# Nanobody design against the *Lysobacter gilvus* MPN domain-containing protein

Target, the MPN domain-containing protein (possibly one domain of it): MRSAPTIEVCWMPRGIQQDLEELARDWEPLEVGGVLAGYWNGQAAIVTDFVGPGNDAQHHRYTFVPDDEYHVDEIARLYRESNGATTYLGDWHTHPSGTARLSPLDKRTLRRIANAPEARCPDPLMVLFAGSGHRWGTQVFTLGATRSLLPRSIVPVELRIF

Starting nanobody, numbered sequentially along the chain: EVQLVESGGGLVQPGGSLRLSCAASGVTFSRYTMGWFRQAPGKGREFVATHTDTKKGARTNYADSVKGRFTISRDNAGNSVYLQMNSLRAEDTAVYYCLFLITNSGRIVRFAFYWGQGTQVTVSS

Here is the predicted structure of the unmutated complex.
């Protein structure tokens, strides 16, 4: 196989899913977001931790600006405490009263993360929580298999809660 | 693209000292963590030390196994990191890798872990 295997499944602890839905509710009708961390295992992404928005984040109805210093501190801490086993998997954010579909900005962000050599993360996840109150749907996306001269397509990833 | 060059490794007797250096080039981001991990033969990577530059000042962290013996520092420009290793022990023998964790305030590059090629430290009688 010439290219690395495409990520097919994302394993997320129920507690993390519940915590993220609670954050989504706390910020309705504004967006909230953050980072997912864990490890890669073959074609699976295993979520072990999440990072919330941070106190200096900016929350808007249709966009979210993260607290970059908070995220850098928390990702560095997770990496240190795991001796390098826990790393960045991707981003999460919410679409209050919206759909679990990537916006054009979300798609551009995902492609730029994957295509930036500095990121060293060719298959980043984008995890969307869409809904309201106690009714949230979760959808996971990544980039599909490398194609010769064509851009990689954005594809769904099966979410498994454990 | 960020490139990292480590130097300063070598052979030293127990109780001796070494100073490792890591110079980064191609850094286009304003806030990042620099540090050191190490890997002994047949073992996984082990965290050694980090230095994080934040709005509230610098923050350092050390693995318990090196606290009090190793000191991490960073030059005024913030593009080089140093590890002063004192009271070296045989168990400090490893390849030492310089680490950068970067973020893009423009939200294009979220987080990237960069590793150099490593520099060998051997502590032997």

All structures and binding effects described here are computed predictions, not measurements.

## 1. R59L

R59L, in the nanobody's CDR2, is predicted to impair binding. It replaces a long, positively charged side chain with a hydrophobic one. Neither version docks reliably, so contacts cannot explain the result. The starting design remains the current lead.

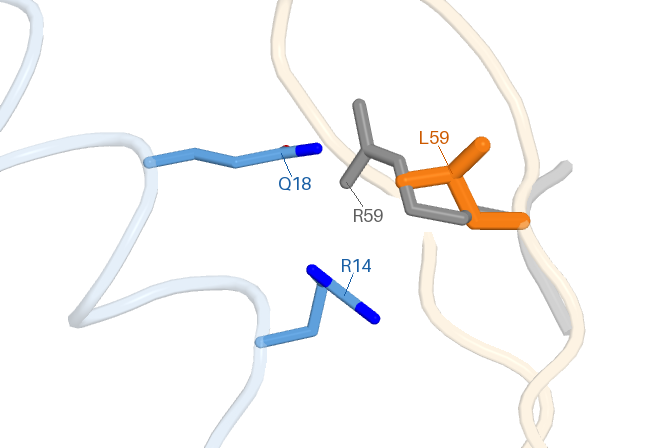
R59L with the old binder overlaid on the new pose, showing the old side chain in gray, the new one in orange and target R14 and Q18 in blue. In every panel, a dashed line is a polar contact in that particular model; only those that persist from model to model count as bonds in the text.

## 2. F29Y+F111G

With F29Y+F111G, the modelled interaction gets weaker. The mutant adds a hydroxyl in CDR1 and removes an aromatic ring from CDR3. Its placement is as uncertain as the starting design's, and the two effects cannot be separated. Both changes are dropped.

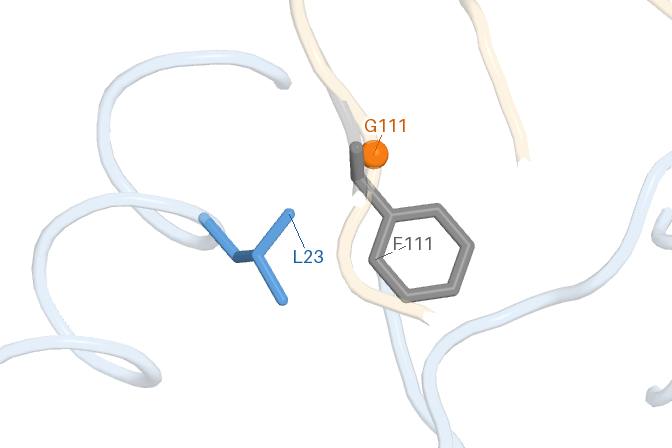
F111G near target L23, with the old binder overlaid on the new pose.

## 3. T103A+R107S

T103A+R107S, both in CDR3, is predicted to improve binding. The nanobody now takes up a credible pose, with A103 against the target's helical V72 and S107 just grazing target R112. Smaller side chains may let the loop settle onto the surface, though neither change can be credited alone. This mutant becomes the current lead.

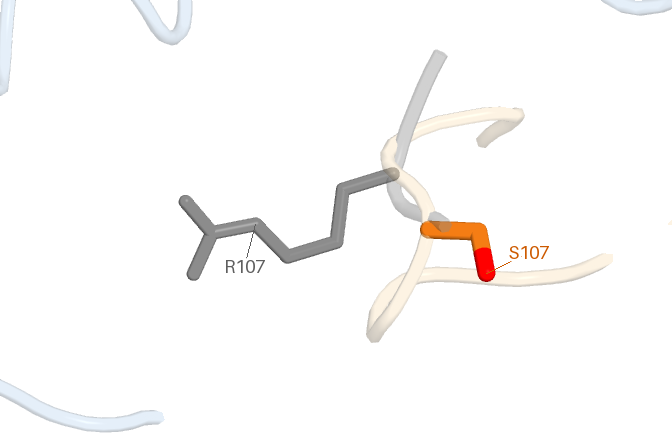
R107S with the old binder overlaid on the new pose and no target residue close enough to draw.

## 4. F111V

The CDR3 mutant F111V is expected to be a weaker binder. In the current lead, F111 nestles among target H71, V72 and I75 on a helix and Y88 on a strand. With valine, the pose becomes uncertain. A short, branched side chain probably cannot span this largely hydrophobic patch, and phenylalanine stays.

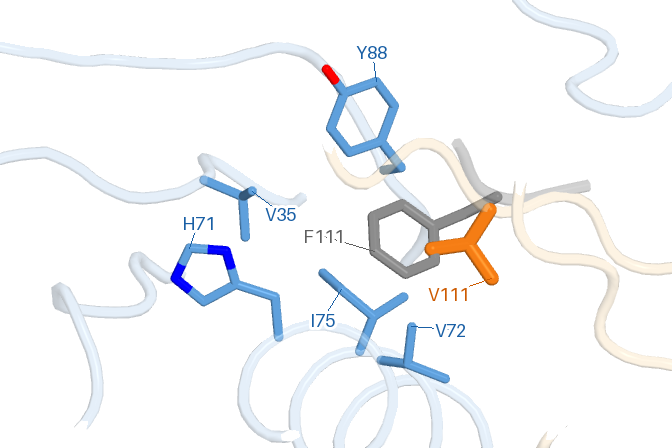
F111V with target V35, H71, V72, I75 and Y88.

## 5. K55V

K55V, in CDR2, is predicted to be damaging. K55 lies against target E69 and makes a backbone hydrogen bond to it, whereas the mutant has no dependable pose. Valine may distort the local backbone, and it also removes a positive charge beside an acidic residue. Lysine is retained.

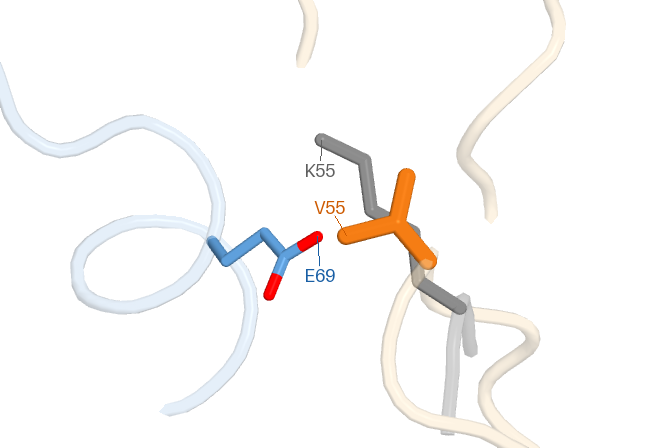
K55V beside target E69.

## 6. R110E

The modelled interaction weakens with R110E, in CDR3. R110 rests against target Y88 and I113 and forms a salt bridge with the target's strand residue D91. The mutant no longer docks convincingly, plausibly because glutamate turns that attraction into repulsion. The current lead is unchanged.

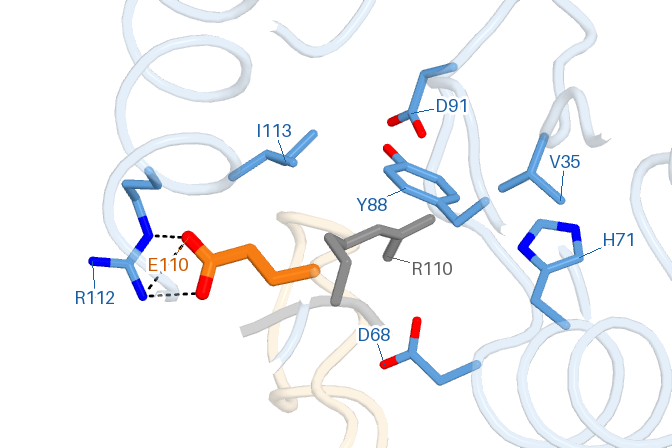
R110E with target V35, D68, H71, Y88, D91, R112 and I113.

## 7. V109I

V109I, in CDR3, is predicted to be tolerated, leaving binding about the same. Valine touches target A116, E118 and A119, while isoleucine meets target D68 instead. So large a shift for one added carbon suggests that the pose is still loosely defined. With no clear gain, valine stays.

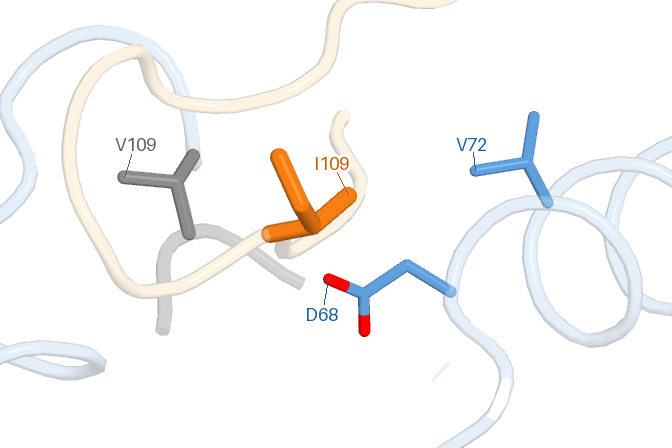
V109I near target D68 and V72, with the old binder overlaid on the new pose.

## 8. T54G

T54G, in CDR2, is predicted to improve binding greatly. Position 54 only brushes target E69 before and after, but nearby nanobody K56 gains a backbone hydrogen bond to that glutamate. The benefit is probably indirect, with glycine allowing a loop shape that threonine disfavors. The mutant takes over as the current lead.

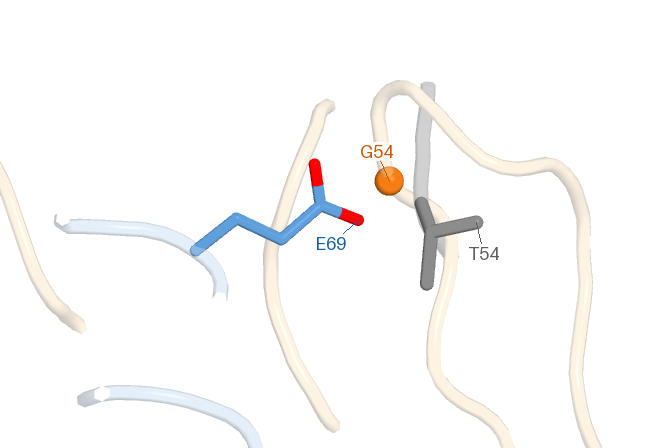
T54G beside target E69.

## 9. F113A

F113A, in CDR3, is predicted to be advantageous. Alanine gives up the ring's contact with target I75 but keeps the contact with target Y79 and the backbone hydrogen bond to target R120.

Elsewhere, nanobody R31 gains a salt bridge with target D68, while nanobody R59 and L101 reach target D73 and Y79, respectively. The new K56 hydrogen bond disappears, as do the contacts of nanobody L99 with target Y79 and nanobody F111 with target V72. Removing the ring may let the whole nanobody seat better along the helix. This change is carried into the current lead.

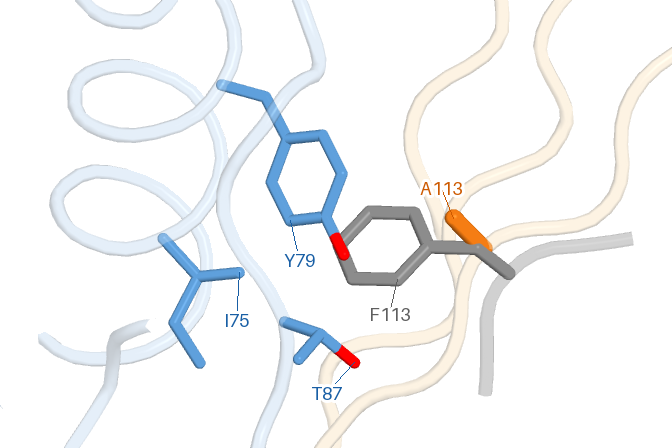
F113A with target I75, Y79 and T87.

## 10. G54P+V109P

G54P+V109P, in CDR2 and CDR3, is expected to be a much weaker binder. G54 had skimmed target E69 and V109 had touched target E118 and A119, but neither proline keeps a lasting contact. Also lost are the nanobody's R31 salt bridge to target D68, T33 contact with target A76 and K55 hydrogen bond to target E69. Proline's rigid backbone could misshape either loop, so the responsible change is unclear. Neither is kept.

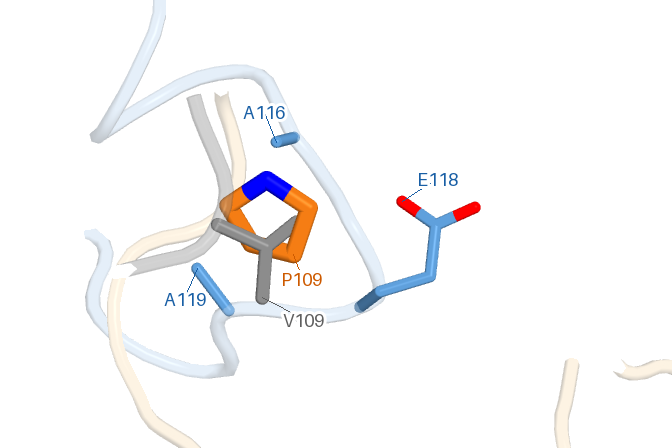
V109P with target A116, E118 and A119.

## 11. T52R

T52R, in CDR2, is predicted to impair binding severely. Threonine sits at the edge of contact with target V72, D73 and A76. Arginine lies against V72 and forms salt bridges with target E69 and D73, and the nanobody gains contacts with target Y79 and R80.

However, nanobody T33 leaves target A76, and nanobody K55 and K56 lose their hydrogen bond and contact, respectively, with E69. The charge suits this acidic surface, but the bulk probably displaces neighbors that already serve it. Threonine stays.

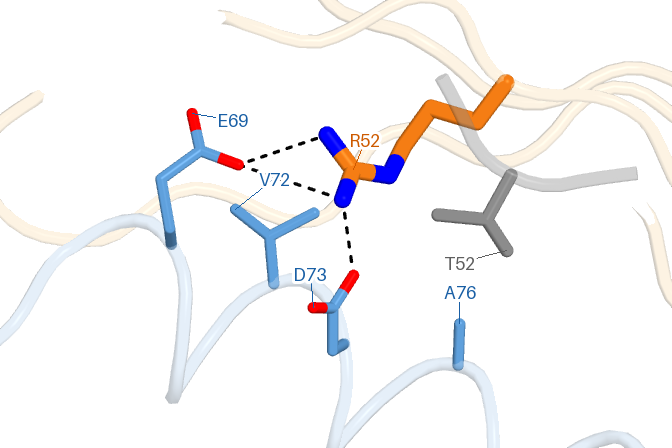
T52R with target E69, V72, D73 and A76.

## 12. A112V

The modelled interaction gets much weaker with A112V, in CDR3. Both side chains touch target A119. Although nanobody L99 gains contact with target Y79, nanobody R31, T33 and R110 lose their links to target D68, A76 and I113, respectively. The site seems too tight for valine's branches, which may shift the wider interface. Alanine is retained.

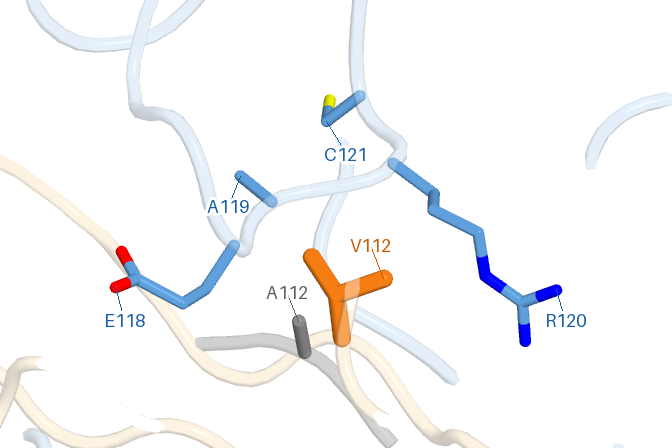
A112V with target E118, A119, R120 and C121.

## 13. L101M

L101M, in CDR3, is predicted to be highly damaging. Leucine sits against target I75 and Y79, while methionine keeps Y79 but trades I75 for target A76. Nanobody W115 gains contact with Y79, but nanobody R31, T33 and K56 lose their links to target D68, A76 and E69. Both residues are hydrophobic, so leucine's branched shape is the likely advantage. The change is discarded.

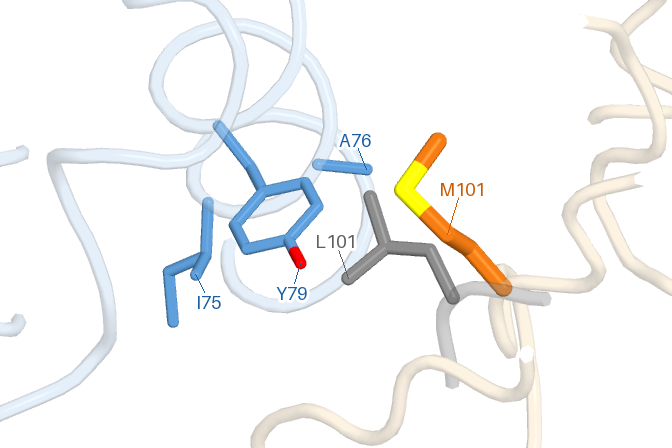
L101M with target I75, A76 and Y79.

## 14. R110L

R110L, in CDR3, is expected to give a weaker binder. Arginine contacts target V35, Y88 and I113 and pairs with target D91, whereas leucine turns to target A116 and A119. Gains elsewhere, including a salt bridge from nanobody K55 to target D68, come with lost contacts to target A76 and G84 and a lost hydrogen bond from nanobody G106 to D68. Taken with R110E, this suggests that the site needs both reach and positive charge. Arginine stays.

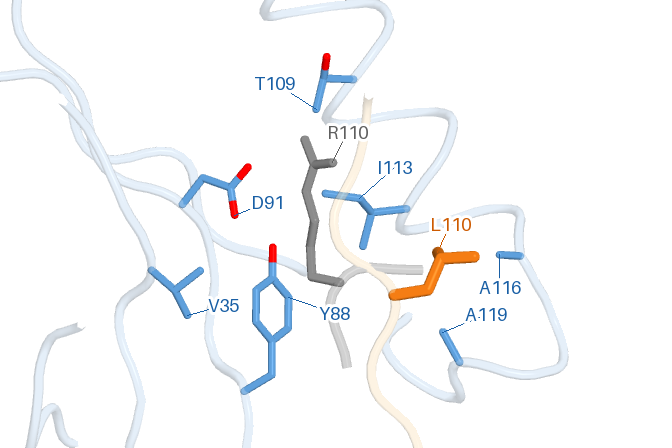
R110L with target V35, Y88, D91, T109, I113, A116 and A119.

## 15. S105K

Predicted binding is strongly impaired by S105K, in CDR3. Serine fits against target H71, while lysine only glances off target D68 and forms no salt bridge. The nanobody adds contacts with target Y79 and E118, but its T33, T50 and W115 separate from target A76, R80 and G84. Lysine may simply be too large here, and the current lead stands.

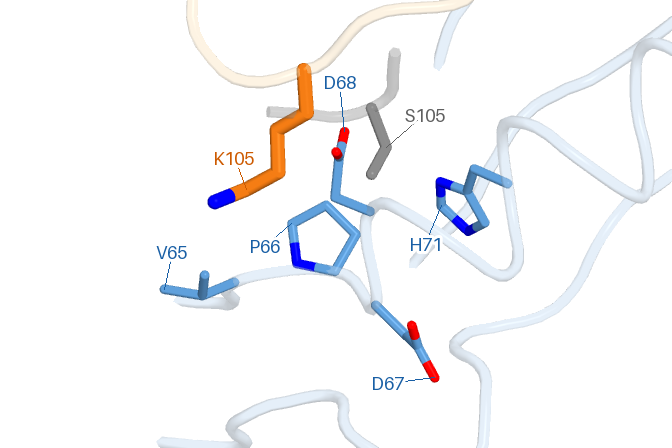
S105K with target V65, P66, D67, D68 and H71.

## 16. S105N

S105N, at the same CDR3 position, also makes the modelled interaction far weaker. Asparagine loses serine's contact with target H71 and finds no stable replacement. Neighboring nanobody G106 loses its backbone hydrogen bond to target D68, although nanobody I102 and W115 gain contacts with target E118 and Y79. Both replacements are larger than serine, which points to limited room in this part of the loop. Serine is retained.

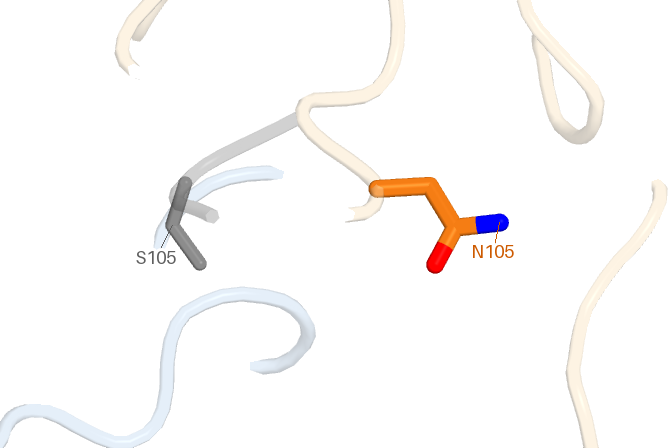
S105N with the old binder overlaid on the new pose and no target residue close enough to draw.

## The final design

The best design is mutant 9, which carries T54G+T103A+R107S+F113A. It is expected to be a much stronger binder than the starting nanobody, and its interface is predicted with confidence.

Final sequence: EVQLVESGGGLVQPGGSLRLSCAASGVTFSRYTMGWFRQAPGKGREFVATHTDGKKGARTNYADSVKGRFTISRDNAGNSVYLQMNSLRAEDTAVYYCLFLIANSGSIVRFAAYWGQGTQVTVSS

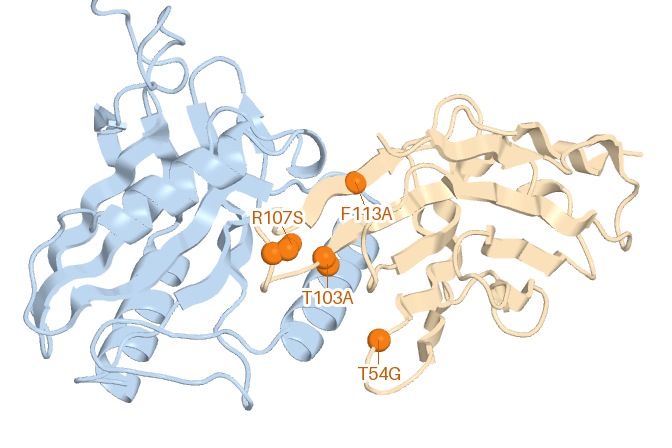
The whole final complex, with the target in pale blue, the binder in pale orange and the side chains that differ from the start as orange spheres.

## What this target wants

The predictions favor a binder that follows the target helix from D68 to R80 and reaches the adjacent strands. CDR3 carries the core. It needs a large aromatic at 111, where phenylalanine meets target V35, A37, I75, Y79, T87 and Y88. Leucine suits position 101, against target I75 and Y79, and arginine suits 110, paired with target D91.

The helix's acidic residues, D68, E69 and D73, are matched by the nanobody's basic R31, K55, K56 and R59. Nanobody F37, F47, N61 and W115 add framework contacts around target Y79 to G84, though these positions are untested.

Elsewhere, the predictions favor small nanobody side chains: glycine at 54, threonine at 52, serine at 105 and alanine at 112 and 113. A103 and S107 are supported only as a pair.

The predictions argue against added bulk at 52, 105 or 112, methionine at 101, shrinking F111, removing the positive charge at 55 or 110, and combining prolines at 54 and 109. Even a new salt bridge can accompany weaker predicted binding when the surrounding fit is lost.